Engineer: The target is a Chitinophagaceae uroporphyrinogen-III C-methyltransferase.

Target sequence: MKFRVTGAATAKSQEQEIRVSIIGAGPGDPELLTLKAARLLSEADVVLTDRLVSQEILDTHVRIGAKIVFVGKEGRTQSGSVAQNEIDRLIVKYAKQGRKVVRLKGGDVAIFSNVLDELESLKQAGIAYQIVPGITAASGASAYAGMPLTARGYSRGVRFQTYSERYPVAPDYWQQLASTDDTLVFYMTGENWFELASLLKTNGIDGSKYISIIQQATTPYQKVNTYQFKELISPPKEQHFISPSLLVIGRVPELHQAYCWLSQIPDEQIQPYFRSSTSRAVEVINHKKRSA

Starting minibinder: GIEEIIKILKEILGKALTLEEIRELLDRVEEEIGDKDGESYRKARESIKKAREVLDEYDGDEEDKEKLLRVISYETAKALQILYREREEQ

A model of the two together, with the target as the first chain:
Amino acid sequence: MKFRVTGAATAKSQEQEIRVSIIGAGPGDPELLTLKAARLLSEADVVLTDRLVSQEILDTHVRIGAKIVFVGKEGRTQSGSVAQNEIDRLIVKYAKQGRKVVRLKGGDVAIFSNVLDELESLKQAGIAYQIVPGITAASGASAYAGMPLTARGYSRGVRFQTYSERYPVAPDYWQQLASTDDTLVFYMTGENWFELASLLKTNGIDGSKYISIIQQATTPYQKVNTYQFKELISPPKEQHFISPSLLVIGRVPELHQAYCWLSQIPDEQIQPYFRSSTSRAVEVINHKKRSA
Amino acid sequence: GIEEIIKILKEILGKALTLEEIRELLDRVEEEIGDKDGESYRKARESIKKAREVLDEYDGDEEDKEKLLRVISYETAKALQILYREREEQ
């Protein structure tokens, strides 16, 4: 059964066909792709994909002959990434050509992604669209680190945050975060995690709480480091951060030691899982199909 | 300027530094702040001075090194928070 969608008014009574699907690809592991996402990828004529999408998802689900456009969305930095307005323009362009377009984004499309610009462009162009959720990084990292984000006696809530030195925060922002019993999850955090931990410490965070740094969650190269605030004195000497990374702060990181189920591979074997950013869109025609 | 001060403070909090390297960076922060006017710069200077004082009083006792580093990171982060807000208000 197909859902009725909104679109440009027509002179006829027919429903407007969905031209664009904005889809979350999940946090890394190809098996965390939703069934609906997989189907829509197999039907797509054009797929515009972020760099934080597994190549195996593309190889497995995108039909032979479809166009794949790599747009290279950046994480914390914007160096070398395709501008959002160009991404918006390309989505509208291909949809107006009558093609079935998938905009494929890492994680979930609604959580710290630039989806509103894309939605506004589609709305202004009168193009019918749908949104398909994905497993967000916090959920994937929680599962693959054995670290429930809520638990009786630990936390009754979760706050998703970003950390950006460039955007204003309320005067009591850090005090509020330091004092909450909610689990804090910071997206798009890397080498500056000690700075963030220090800001929480100077604002009174309970020393018995923990901070976990989870790099490349749900991929074969996942790495988890956990520190207790009272024992965190200075930045660790060897820190080689490979994006993406996530910080989990609160009492629940204590659970990682007891319930982790993935072995951590040696540091020297860890490699970047995702593609590097690109300064302009790169188009290819898909020639490969990999069995699920 | 304020951007350079922030950069140095972030370096103190971002890298595993020797005490000598930390001293050198704190000296650079004090020089960059100088006698700049304003409440934010006054408060930041006060925090950096506290960090510097505990470092100057350090006599090499390994047991005291942890306490020293805790104060340094605390005061550096305090200064950083103050100057982030100052930059935001410009």

Analyst: All structures and binding effects here are computed predictions, not measurements.

Engineer: What happens with K to R at binder positions 10 and 78?

Analyst: The pair is computed to be favorable and becomes the parent sequence. In helix 1, K10 forms a salt bridge with target E165. R10 keeps it, adds another to target E195 and hydrogen-bonds to N192, plausibly because arginine's broad charged tip can span several partners. In helix 4, position 78 only grazes target T202 either way, and binder Q81 loses its packing on L199. The contacts point to R10, though neither mutation is tested alone.

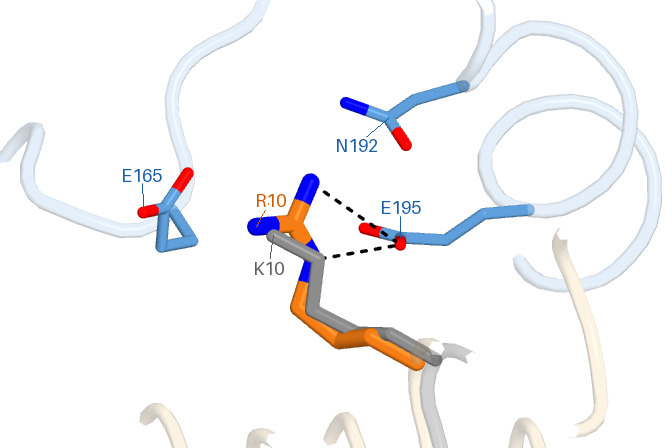
K to R at position 10 (old side chain gray, new orange), with target E165, N192 and E195 in blue. Only one of the repeated predictions is pictured each time, with dashes for its possible hydrogen bonds; the text goes by what most predictions agree on, which may be fewer bonds.

Engineer: How about R to Y at position 85?

Analyst: This is computed to be strongly unfavorable, with no reliable bound arrangement. R85, in helix 4, only brushes target P171, so its contacts don't explain the size of the loss.

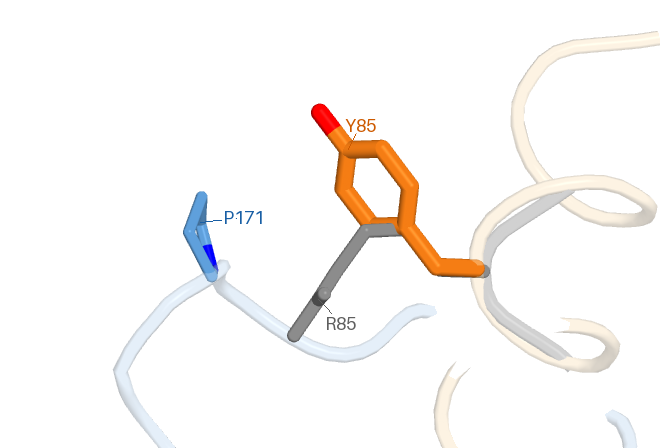
R to Y at position 85, overlaid on the parent's pose near target P171.

Engineer: And A to Y at position 16, with Y to M at position 84?

Analyst: Together they are computed to be highly unfavorable, and the binder has no convincing placement. In the parent, loop residue A16 rests against target K237, while Y84 in helix 4 packs on E165 and hydrogen-bonds to E195. One mutation adds bulk and the other removes a hydroxyl; either could be responsible.

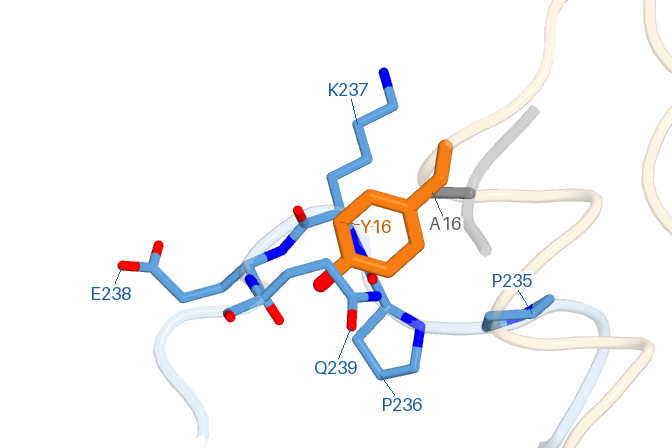
A to Y at position 16, overlaid on the parent's pose beside target residues P235 through Q239.

Engineer: What does R to L at both positions 85 and 87 do?

Analyst: That design is computed to be very unfavorable, and its docking is uncertain. R87, in helix 4, hydrogen-bonds to the backbone of target E165, though it lies near the like-charged R166. Leucine's side chain cannot make that bond. Losing it may matter, but R85 is also replaced again.

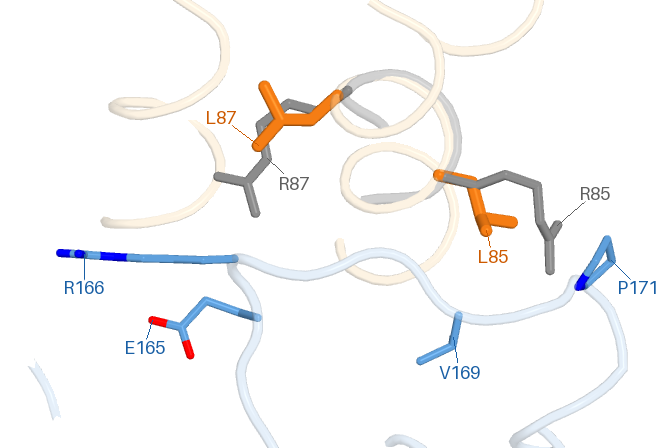
R to L at positions 85 and 87, with target E165, R166, V169 and P171.

Engineer: Suppose we take A to V at position 77 and Y to Q at position 84?

Analyst: The combination is computed to be sharply unfavorable, leaving no dependable complex. A77, in helix 4, nestles against target S198, L199 and T202, where a branched valine may not fit. Glutamine also gives up the ring that packs on target E165, so the cause is unresolved.

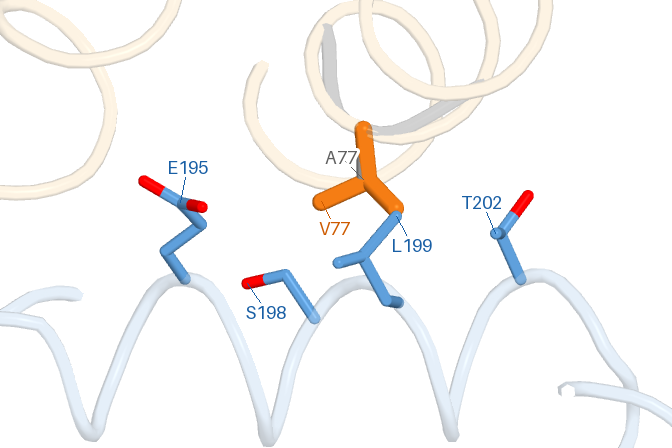
A to V at position 77, overlaid on the parent's pose by target E195, S198, L199 and T202.

Engineer: What about L to E at position 13 and E to N at position 62?

Analyst: These are computed to be unfavorable by a wide margin, with the binding mode unsettled. L13, in helix 1, lies against target F194, E195 and S198. Glutamate would put a negative charge beside both an aromatic ring and another acid. That makes it the likelier cause, since E62 in helix 4 has no lasting target contact.

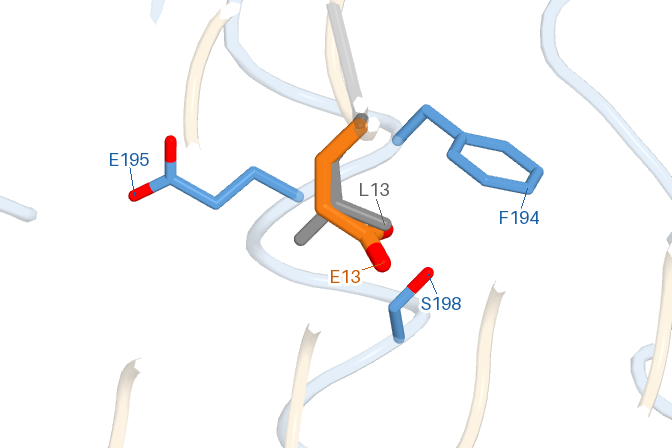
L to E at position 13, overlaid on the parent's pose at target F194, E195 and S198.

Engineer: How does Y to N at position 84 fare with R to I at position 85?

Analyst: It is computed to be heavily unfavorable, and no trustworthy interface emerges. Asparagine may be too short to replace tyrosine's contacts with target E165 and E195. However, every design lacking R85 so far has fared badly, so position 84 need not be the cause.

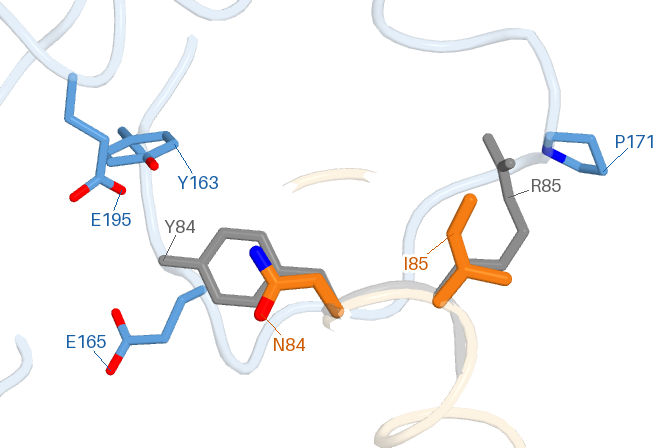
Y to N at position 84 and R to I at position 85, overlaid on the parent's pose with target Y163, E165, P171 and E195.

Engineer: And A to Y at position 16 alone?

Analyst: By itself, it is computed to be strongly unfavorable, with no clear docking. A large ring probably cannot fit where alanine meets target K237. This mutation could account for the earlier loss when it was paired with M84.

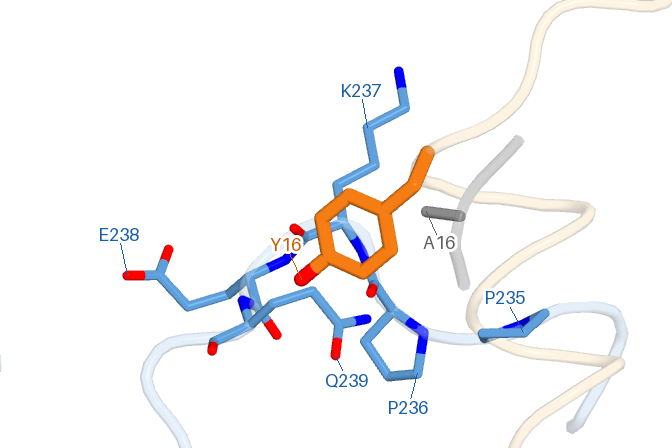
A to Y at position 16 as a single mutation, overlaid on the parent's pose beside target P235 through Q239.

Engineer: What follows from R to P at position 70 and L to D at position 80?

Analyst: The result is computed to be severely unfavorable, without a credible bound structure. Both sit in helix 4. R70 packs on target I233 and hydrogen-bonds to the backbone of K230, despite the nearby positive K201. Proline cannot donate that bond and tends to break helices. L80 packs on target E195, which would likely repel aspartate. Either mutation could suffice.

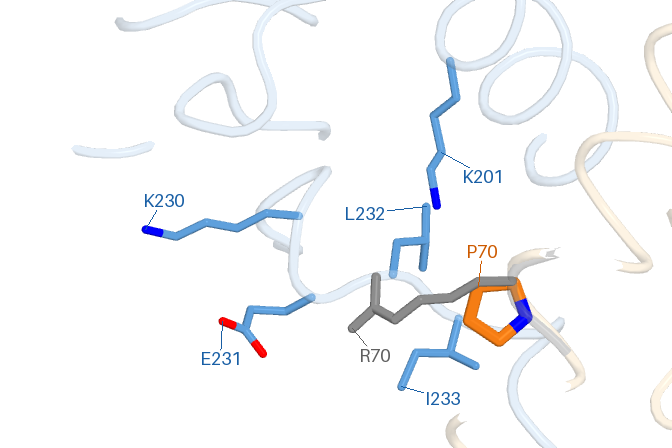
R to P at position 70, overlaid on the parent's pose near target K201 and K230 through I233.

Engineer: How about T to S at position 18 with Y to M at position 84?

Analyst: This design is computed to be favorable, and both mutations enter the parent sequence. Loop position 18 makes no persistent target contact before or after. M84 gives up the hydrogen bond to target E195, keeps the packing on E165 and reaches L199. A flexible, nonpolar side chain may suit that leucine, although S18 could contribute indirectly.

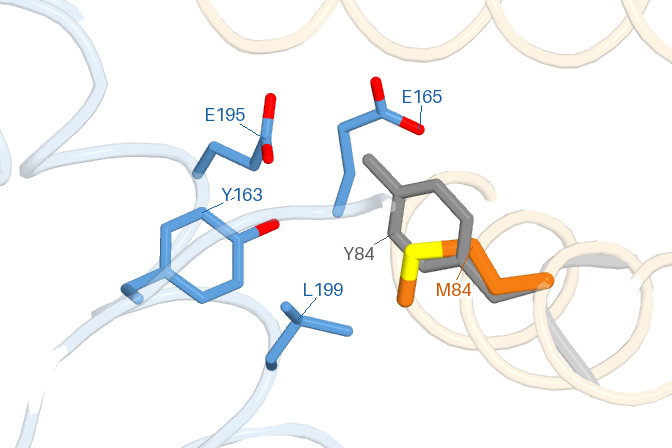
Y to M at position 84, with target Y163, E165, E195 and L199.

Engineer: What about A to M at position 16 and S to L at position 73?

Analyst: That pair is computed to be very unfavorable, and the binder's placement becomes unreliable. Methionine may crowd target K237, as suspected for tyrosine. S73, in helix 4, touches target F194, but leucine's effect there can't be separated from the loop mutation.

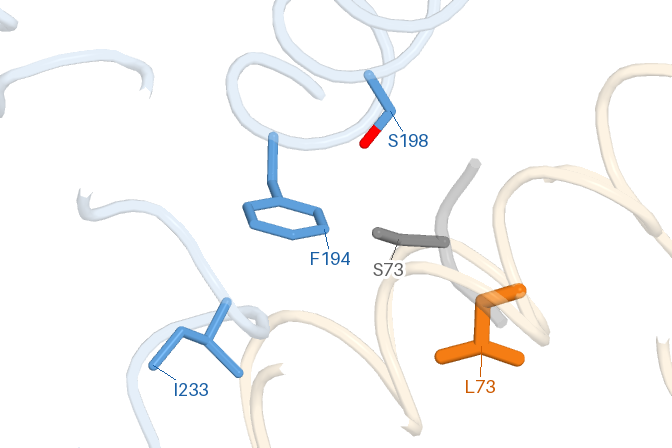
S to L at position 73, overlaid on the parent's pose by target F194, S198 and I233.

Engineer: And Q to Y at position 81?

Analyst: The mutation is computed to be highly unfavorable, yielding no well-defined complex. Q81, in helix 4, packs on target W174 and hydrogen-bonds to N203. A rigid ring may be too bulky here and unable to reproduce the amide's bond.

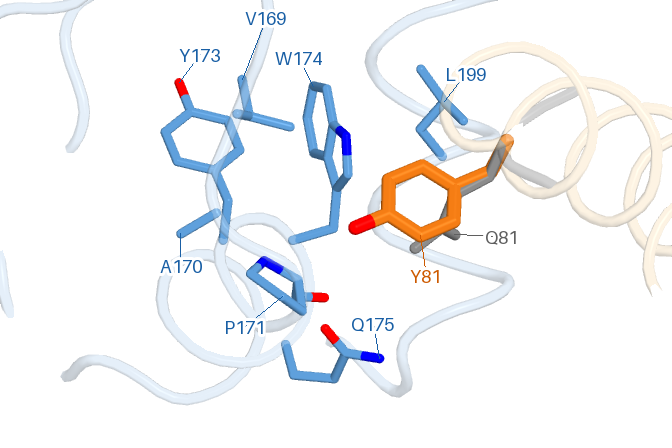
Q to Y at position 81, overlaid on the parent's pose among target residues including P171, W174 and L199.

Engineer: What does S to Y at position 73 do?

Analyst: It is computed to be favorable and joins the parent sequence. Serine reaches only target F194, whereas tyrosine also covers I233, S234 and P235, suggesting that its ring fills a largely nonpolar gap. Binder Q81 regains its packing on L199. The design improves despite losing binder E3's salt bridge to target R166, M84's packing on E165 and R87's hydrogen bond to the E165 backbone.

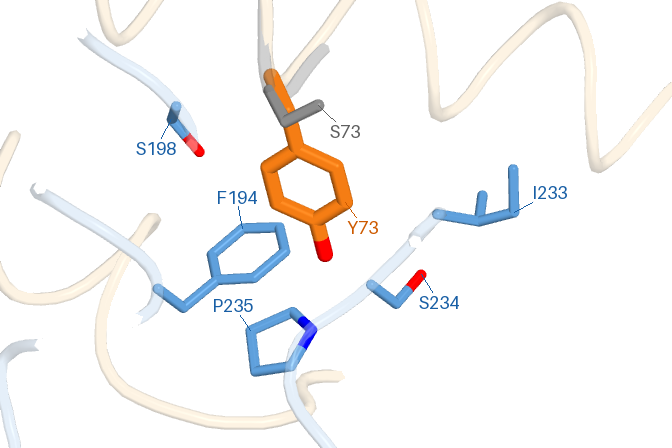
S to Y at position 73, with target F194, S198, I233, S234 and P235.

Engineer: How about A to V at position 16 with R to N at position 78?

Analyst: These are computed to be roughly neutral, so the parent sequence stays. V16 touches target P235 as well as K237, while N78 skims T202 as arginine did. The three contacts lost with Y73 return, but binder Q81 no longer packs on W174 or L199. Gains and losses may cancel.

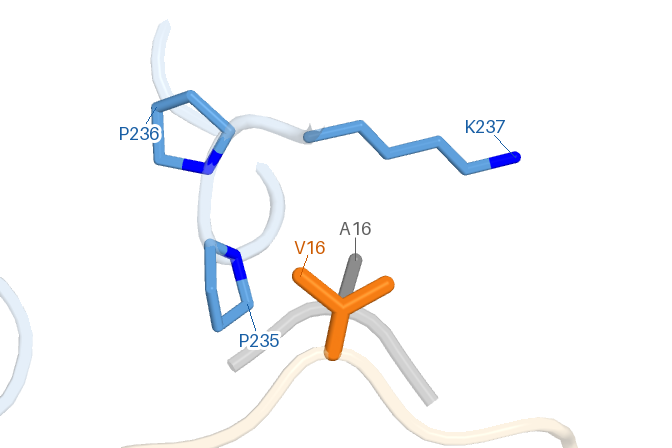
A to V at position 16, with target P235, P236 and K237.

Engineer: Which design is best overall?

Analyst: The one carrying R10, S18, Y73, R78 and M84. Relative to the start it is computed to be strongly favorable, and its interface is predicted with confidence.

Its sequence: GIEEIIKILREILGKALSLEEIRELLDRVEEEIGDKDGESYRKARESIKKAREVLDEYDGDEEDKEKLLRVIYYETARALQILMREREEQ

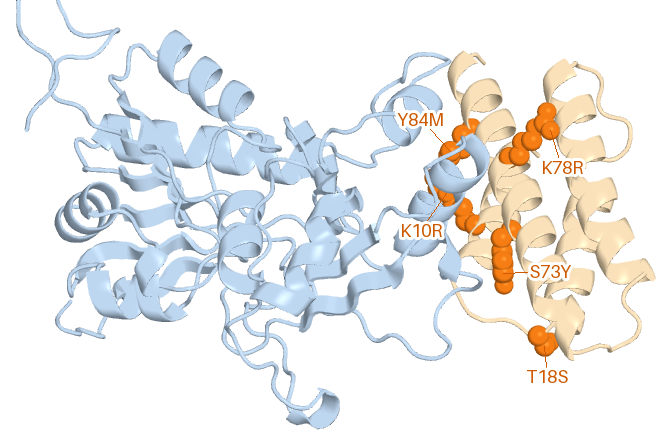
The whole complex, with the target pale blue, the binder pale orange and side chains that differ from the start as orange spheres.

Engineer: What does this target want from a binder?

Analyst: The predictions favor an interface carried by helix 4, with support from helix 1. Arginine at binder position 10 pairs with target E165 and E195, and R87 adds a salt bridge to E165. Tyrosine at 73 covers target F194 and I233 through P235, with E66, L69 and R70 also packing on I233. Nonpolar L13, A77, L80 and M84 lie along the target helix running from F194 to T202, where Y74 also rests. Glutamine at 81 suits target W174 and N203. Position 16 appears to need a small residue, alanine or perhaps valine, and arginine is best kept at 85, for unclear reasons.

The predictions argue against tyrosine at 16, 81 or 85, each costly alone. Acids facing target E195, proline within helix 4 and extra bulk at 77 also look risky, though that evidence comes only from paired mutations.